Nanobody substitutions against a molybdopterin synthase sulfur carrier subunit

The binder covered a patch of strands, adjoining loops and the edge of a helix on the molybdopterin synthase sulfur carrier subunit from Thermoprotei. All structures and outcomes here were computational predictions, and none came from an assay.

Target sequence: MKITILFFATLRDKFGKEKTVKLNRNSTRLIEVISKVDGLKEEIVEGGSIKKMYKILVNGINVEFLDKLDTLVRDGDEICIFPPAGGG

Starting nanobody: EVQLVESGGGLVEAGGSLRLSCVASGLTSSLLHVAWFRQVPGQEREFVSHIFLLGSSAYYADSVKGRFTISRDNAKNAMYLQMNELKPDDTAVYYCAASSSLDVNVYYPNFADFWGQGTQVTVSS

Modelled complex:
């Protein structure tokens, strides 16, 4: 499967605008996709949870409305990651 | 202060096609989510399709997946719903809906800050 990750605001300086993750399966948990991008887990995850004020959207829906880091993602899904708000 | 205006509804035979339009005006640069909902009299509004405007994601209710295609024209501030292989069960008033809030659940009508007036789609057998 192929997952696209879009980065916003200051995360673009660290990770660029976009990353593509390819995995040899039909679906996986969001945390597994995050773990495939060097440095991303350390940036947005702490103690098994999404760091406060970071937002992760799967196909435009914040994962807090889904299963958080356990949210299932599939081929062609789009993940958008936003750092804490308030910095211009 | 966003206005949404739907058009393109009408009467069509089963198996036919229609293309709905939703044109946004006002403070449209703040919009993040645009969706189509539909409503049969006596029922709640039902999610049909969604675009997240900061990405390229489009999503569909299972009942329309493969038959309906949502698209947008950013230059015209317009969103379209191409409806193919129409069935009598698709008969409803179709509403364009939008939100400027990032943290919303678009599957539920309460996500929307703005609604259009609706356009009637009637599919005869």
């Amino acid at each position: 499967m192929k997952i696209t990750i879009l980065f916003f605001a200051t995360l673009r300086d660290k990770f660029g605008k976009e990353k593509t993750v390819k995995l040899n399966r039909n679906s996986t948990r969001l945390i597994e996709v995050i773990s495939k991008v060097d440095g991303l887990k350390e940036e947005i995850v702490e103690g098994g949870s999404i760091k406060k004020m970071y937002k992760i959207l799967v196909n435009g829906i914040n994962v807090e409305f889904l299963d958080k880091l356990d949210t299932l993602v599939r081929d062609g899904d789009e993940i958008c990651i936003f750092p804490p708000a308030g910095g211009g | 202060e966003v206005q949404l205006v739907e058009s393109g509804g009408g009467l069509v035979e089963a198996g036919g096609s229609l293309r709905l339009s939703c044109v946004a005006s006002g403070l449209t640069s703040s919009l993040l989510h645009v969706a189509w909902f539909r409503q049969v009299p006596g029922q709640e509004r039902e999610f049909v399709s969604h675009i997240f405007l900061l990405g390229s994601s489009a999503y569909y209710a299972d009942s329309v997946k493969g038959r309906f295609t949502i698209s947008r024209d950013n230059a015209k501030n317009a969103m379209y719903l191409q409806m193919n292989e129409l069935k009598p069960d698709d008969t409803a008033v179709y509403y364009c809906a939008a939100s400027s809030s990032l943290d919303v659940n678009v599957y539920y009508p309460n996500f929307a800050d703005f609604w259009g007036q609706g356009t009637q789609v009637t599919v005869s057998s």

Numbering is sequential along each chain, not an antibody scheme. CDR2 lay against the target's Phe8, Leu57, Glu78, Cys80 and Phe82, while CDR3 reached its Lys55, Ile61, Asn62 and Phe65. Every substitution was made in the binder, on the best design so far, called the template.

Round 1. Leucine 54 to phenylalanine was predicted to weaken binding greatly. This CDR2 leucine had nestled against the target's Phe8 and Phe82, and the variant had no reliable pose. A rigid ring was probably too bulky there.

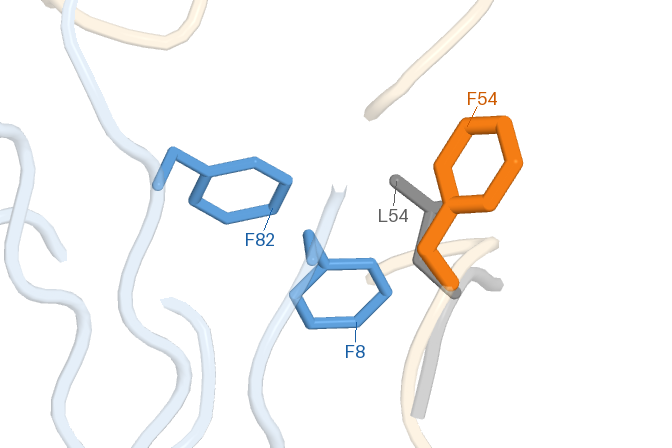
Leucine 54 to phenylalanine beside target Phe8 and Phe82, with the old side chain gray, the new one orange and the target's residues blue. In every panel, a dashed line is a polar contact in that particular model; the text counts only contacts that most of the models share.

Round 2. Serine 56 to threonine, in CDR2, was predicted to be harmless. Both residues hydrogen-bonded to the target's Glu78 through backbone and side chain, and the added methyl brought no evident gain.

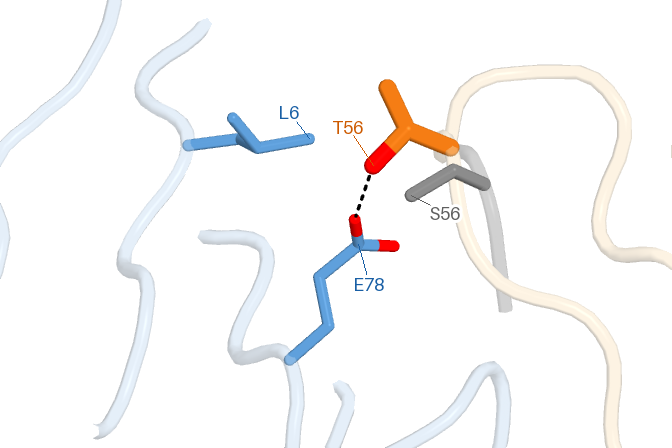
Serine 56 to threonine near target Leu6 and Glu78.

Round 3. Valine 34 to isoleucine, phenylalanine 52 to leucine and serine 57 to lysine were together expected to hurt badly. Val34 in CDR1 had made no lasting contact. In CDR2, Phe52 had covered the target's Leu57, Gly60 and Cys80, and Ser57 had touched target Asn59 and hydrogen-bonded to Glu78. The variant could not be placed with confidence, and no single cause could be separated.

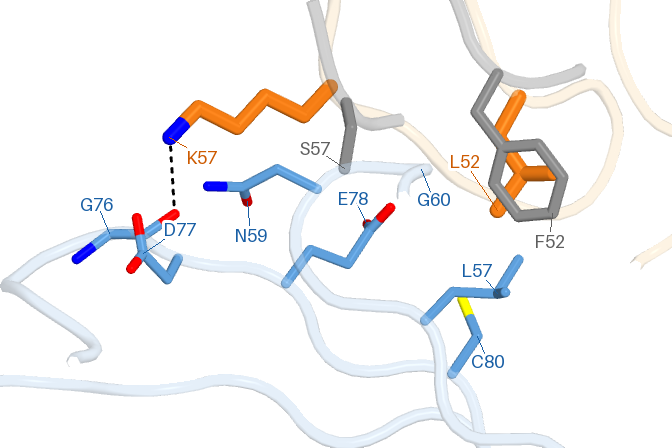
Phenylalanine 52 to leucine and serine 57 to lysine near target Leu57, Asn59, Glu78 and Cys80.

Round 4. Histidine 33 to phenylalanine, serine 57 to arginine and asparagine 105 to proline made the nanobody far less likely to bind, by the model. His33 in CDR1 had only grazed target Gly60, Ser57 had bonded to Glu78, and Asn105 in CDR3 had rested on the helix at Phe65. No dependable pose emerged to show which change mattered.

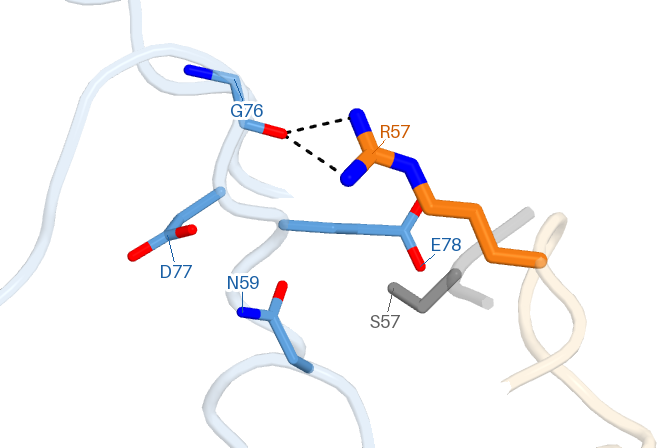
Serine 57 to arginine near target Asn59, Gly76, Asp77 and Glu78.

Round 5. Histidine 33 to tyrosine, again with serine 57 to arginine and asparagine 105 to proline, was predicted to weaken binding. The loss was milder than in round 4, hinting that a polar ring suited the position near target Gly60 better. With both poses uncertain, contacts could not confirm this.

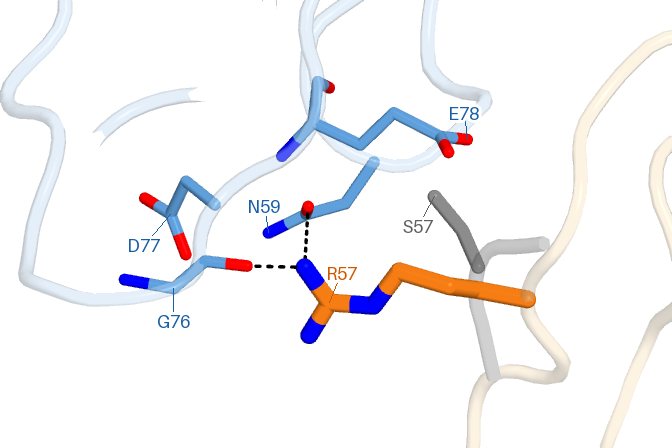
Serine 57 to arginine beside target Asn59, Gly76, Asp77 and Glu78.

Round 6. Tyrosine 107 to lysine, in CDR3, left predicted binding about the same. The tyrosine had leaned on target Ile61, which the lysine only brushed. New contacts from the binder's His50 to target Gly60 and its Tyr59 to target Ile61 may have compensated.

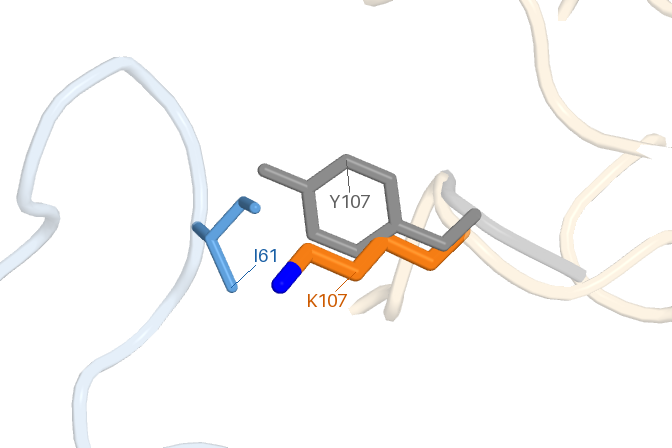
Tyrosine 107 to lysine beside target Ile61.

Round 7. Serine 56 to asparagine, serine 57 to aspartate and asparagine 105 to isoleucine were predicted to be very harmful. Both serines had bonded to target Glu78, and Asn105 had touched Phe65. The new pose was unreliable. Repulsion between the aspartate and Glu78 was a plausible cause, though it was not tested alone.

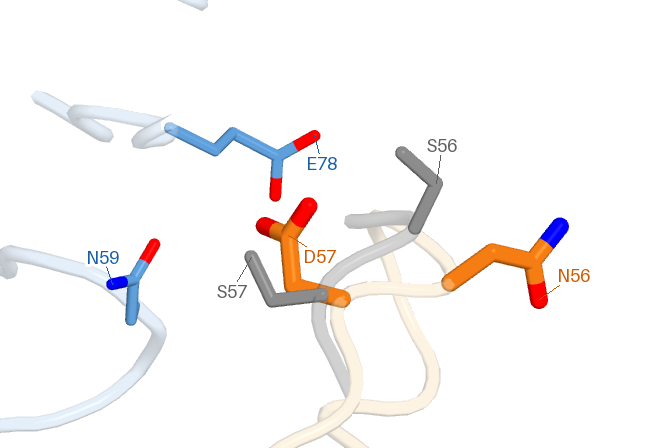
Serine 57 to aspartate and serine 56 to asparagine, overlaid on the template's pose near target Asn59 and Glu78.

Round 8. Phenylalanine 52 to tyrosine, serine 57 to lysine and tyrosine 107 to methionine were expected to hurt severely. The old residues had met the target around Leu57, Glu78 and Ile61 respectively, and the variant found no settled position. A hydroxyl may have fitted poorly on the nonpolar surface beneath Phe52, but the other changes clouded that reading.

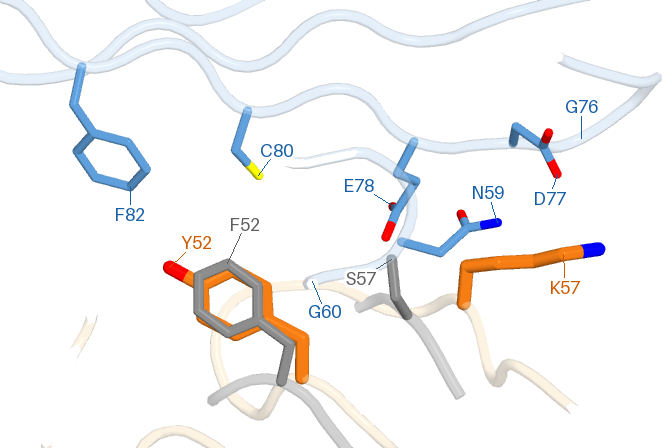
Phenylalanine 52 to tyrosine and serine 57 to lysine near target Gly60, Glu78, Cys80 and Phe82.

Round 9. With phenylalanine 52 to glutamine, serine 56 to arginine and aspartate 103 to tryptophan, binding was far less likely, by the model. Asp103 in CDR3 had formed a salt bridge with target Lys55 and a hydrogen bond with Asn62. The set removed that charge, the Phe52 ring and the hydroxyl bonded to target Glu78, and gave no trustworthy pose. Any of these losses could have contributed.

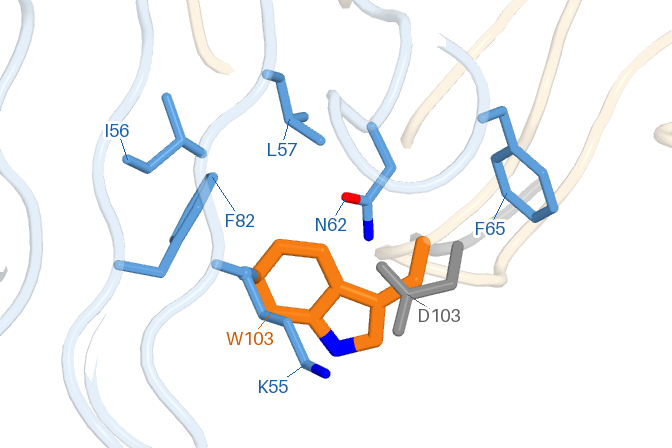
Aspartate 103 to tryptophan near target Lys55, Leu57, Asn62 and Phe65.

Round 10. Phenylalanine 52 to serine was predicted to weaken binding sharply. The ring had spanned target Leu57, Gly60 and Cys80, and without it the pose became uncertain. This substitution isolated the position, suggesting that a small polar side chain could not cover that nonpolar surface.

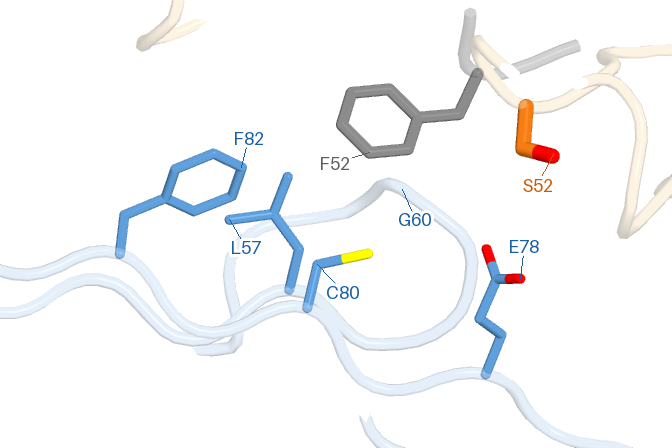
Phenylalanine 52 to serine, overlaid on the template's pose near target Leu57, Gly60, Cys80 and Phe82.

Round 11. Tyrosine 107 to arginine was predicted to strengthen binding, and the variant became the template. Arginine kept the tyrosine's packing on target Ile61, while the binder's His50 gained contact with Gly60 and its Ser57 settled against Glu78. Since lysine had given no benefit, charge alone seemed insufficient. Arginine's longer, flat-ended side chain may have lain better across Ile61.

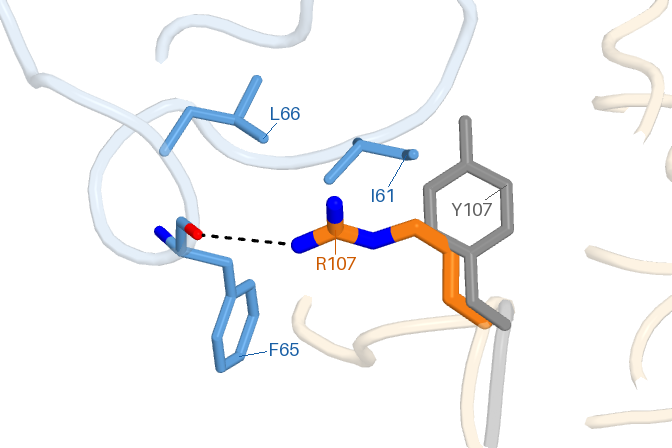
Tyrosine 107 to arginine near target Ile61, Phe65 and Leu66.

Round 12. Valine 106 to proline, in CDR3, was predicted to be neutral and was not kept. Proline sat against target Ile61 as valine had, exchanging one small nonpolar contact for another.

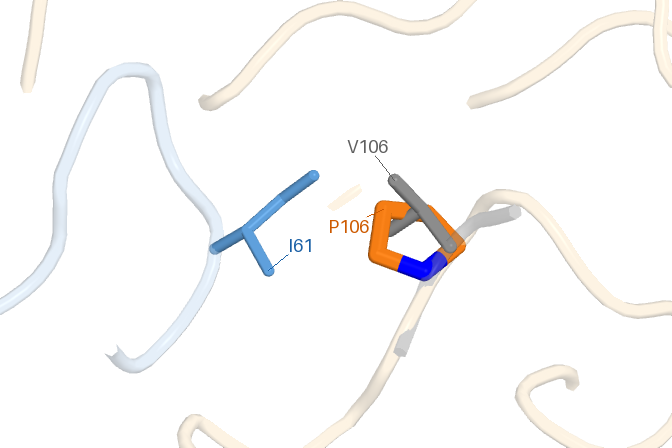
Valine 106 to proline beside target Ile61.

Round 13. Leucine 53 to isoleucine, serine 56 to asparagine and serine 57 to lysine, all in CDR2, were expected to help and were carried forward together. Position 53 made no persistent contact before or after. Asn56 kept only the backbone hydrogen bond to target Glu78. Lys57 gave up the serine's bonds to Glu78 and its contact with target Asn59, but lay along Glu78 and hydrogen-bonded to the Gly76 backbone. The binder's Tyr59 now met target Asn59, while its Val106 lost Ile61. A positive charge plausibly suited this acidic edge, although no substitution could be credited alone. The result also pointed to lysine's companions as the likelier problem in rounds 3 and 8.

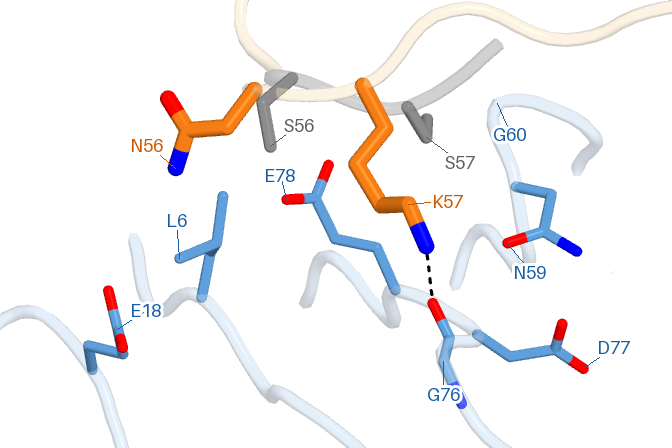
Serine 57 to lysine and serine 56 to asparagine near target Asn59, Gly76, Asp77 and Glu78.

Round 14. Asparagine 56 to glycine, aspartate 103 to asparagine and asparagine 105 to arginine were predicted to be strongly harmful. The old residues had engaged the target's Glu78, its Lys55 and Asn62, and its Phe65 respectively. No credible pose remained. Neutralizing Asp103 while adding a positive charge nearby may have been unfavorable beside target Lys55.

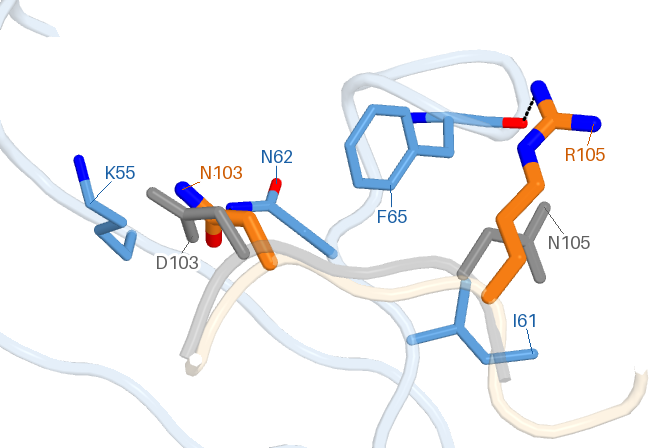
Aspartate 103 to asparagine and asparagine 105 to arginine near target Lys55, Ile61, Asn62 and Phe65.

Round 15. Valine 106 to proline, on the current template, was predicted to strengthen binding greatly and was kept. The valine had lost steady contact, whereas proline packed against target Gly60 and Ile61. The binder's His33 also closed on Gly60, and its Leu102 gained packing on Lys55 and a backbone hydrogen bond to Asn62. Proline's restricted backbone may have held CDR3 in a better shape. Unlike in round 12, there was a lost contact to restore, which could explain the different outcome.

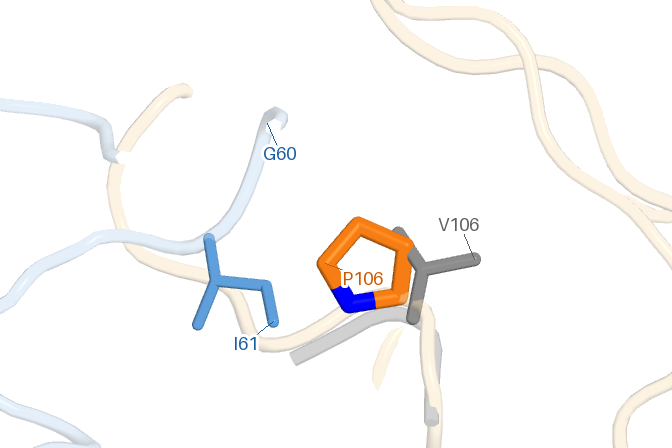
Valine 106 to proline beside target Gly60 and Ile61.

Round 16. Tyrosine 59 to aspartate, leucine 102 to phenylalanine and asparagine 105 to aspartate were expected to hurt substantially. In CDR2, Asp59 only skimmed target Asn59, where tyrosine had packed, and Ile61. In CDR3, Phe102 still covered target Lys55, Leu57 and Phe82 but lost the backbone bond to Asn62, and Asp105 kept Phe65 but lost Ile61. The binder's Val104 also lost its backbone bond to Asn62, and His33 and Pro106 left Gly60. CDR3 appeared to have loosened, and a new backbone bond from binder Lys57 to target Glu78 did not make up for it.

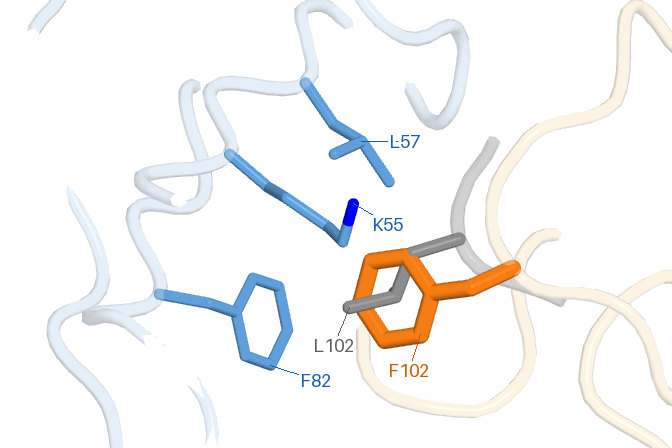
Leucine 102 to phenylalanine near target Lys55, Leu57 and Phe82.

Round 17. Glycine 55 to tyrosine, aspartate 103 to methionine and arginine 107 to valine left the nanobody much less likely to bind, by the model. Gly55 in CDR2 had lightly touched target Leu6 and Glu78, and Asp103 had paired with Lys55. Arg107 had packed on Ile61 and by now also hydrogen-bonded to the target's Asn59 backbone. With the pose unresolved, crowding and lost polar bonds were both possible explanations.

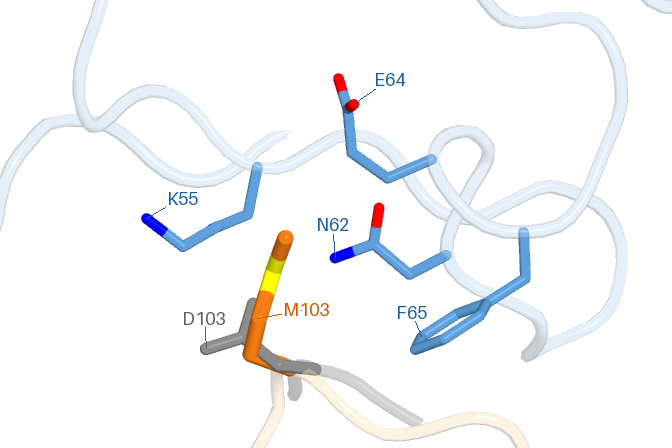
Aspartate 103 to methionine near target Lys55, Asn62, Glu64 and Phe65.

The best design came from round 15 and carried Ile53, Asn56, Lys57, Pro106 and Arg107. It had a confidently modelled interface and was predicted to bind far better than the starting nanobody.

Final nanobody: EVQLVESGGGLVEAGGSLRLSCVASGLTSSLLHVAWFRQVPGQEREFVSHIFILGNKAYYADSVKGRFTISRDNAKNAMYLQMNELKPDDTAVYYCAASSSLDVNPRYPNFADFWGQGTQVTVSS

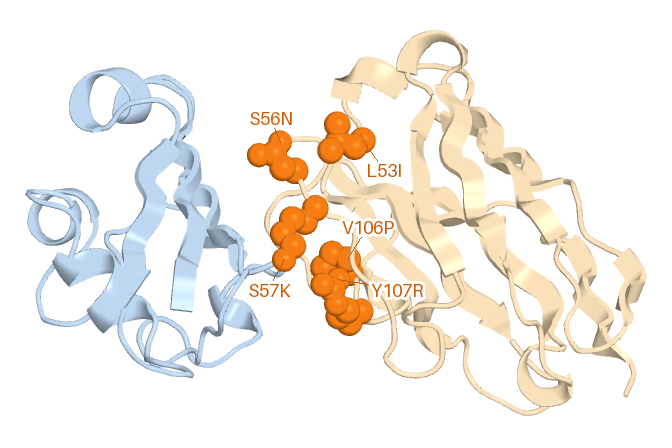
The final complex, with the target pale blue, the binder pale orange and the side chains that differ from the start as orange spheres.

The predictions favored nonpolar cover for the target's Phe8, Leu57, Cys80 and Phe82, supplied by the binder's Phe52, Leu54 and Leu102. At the target's Gly60 and Ile61 loop, they favored arginine at binder position 107 and, alongside the revised CDR2, proline at 106. Near target Gly76 and Glu78, the preferred combination had a backbone hydrogen bond from position 56 and lysine at 57. Binder Asp103 paired with target Lys55, and the neighboring backbone bonded to Asn62.

The clearest things to avoid were a bulky ring at binder position 54 and a small polar residue at 52. Every variant that replaced Asp103 or Asn105, or put an acid at 57, was also predicted to bind worse, though those substitutions were only tried in combinations.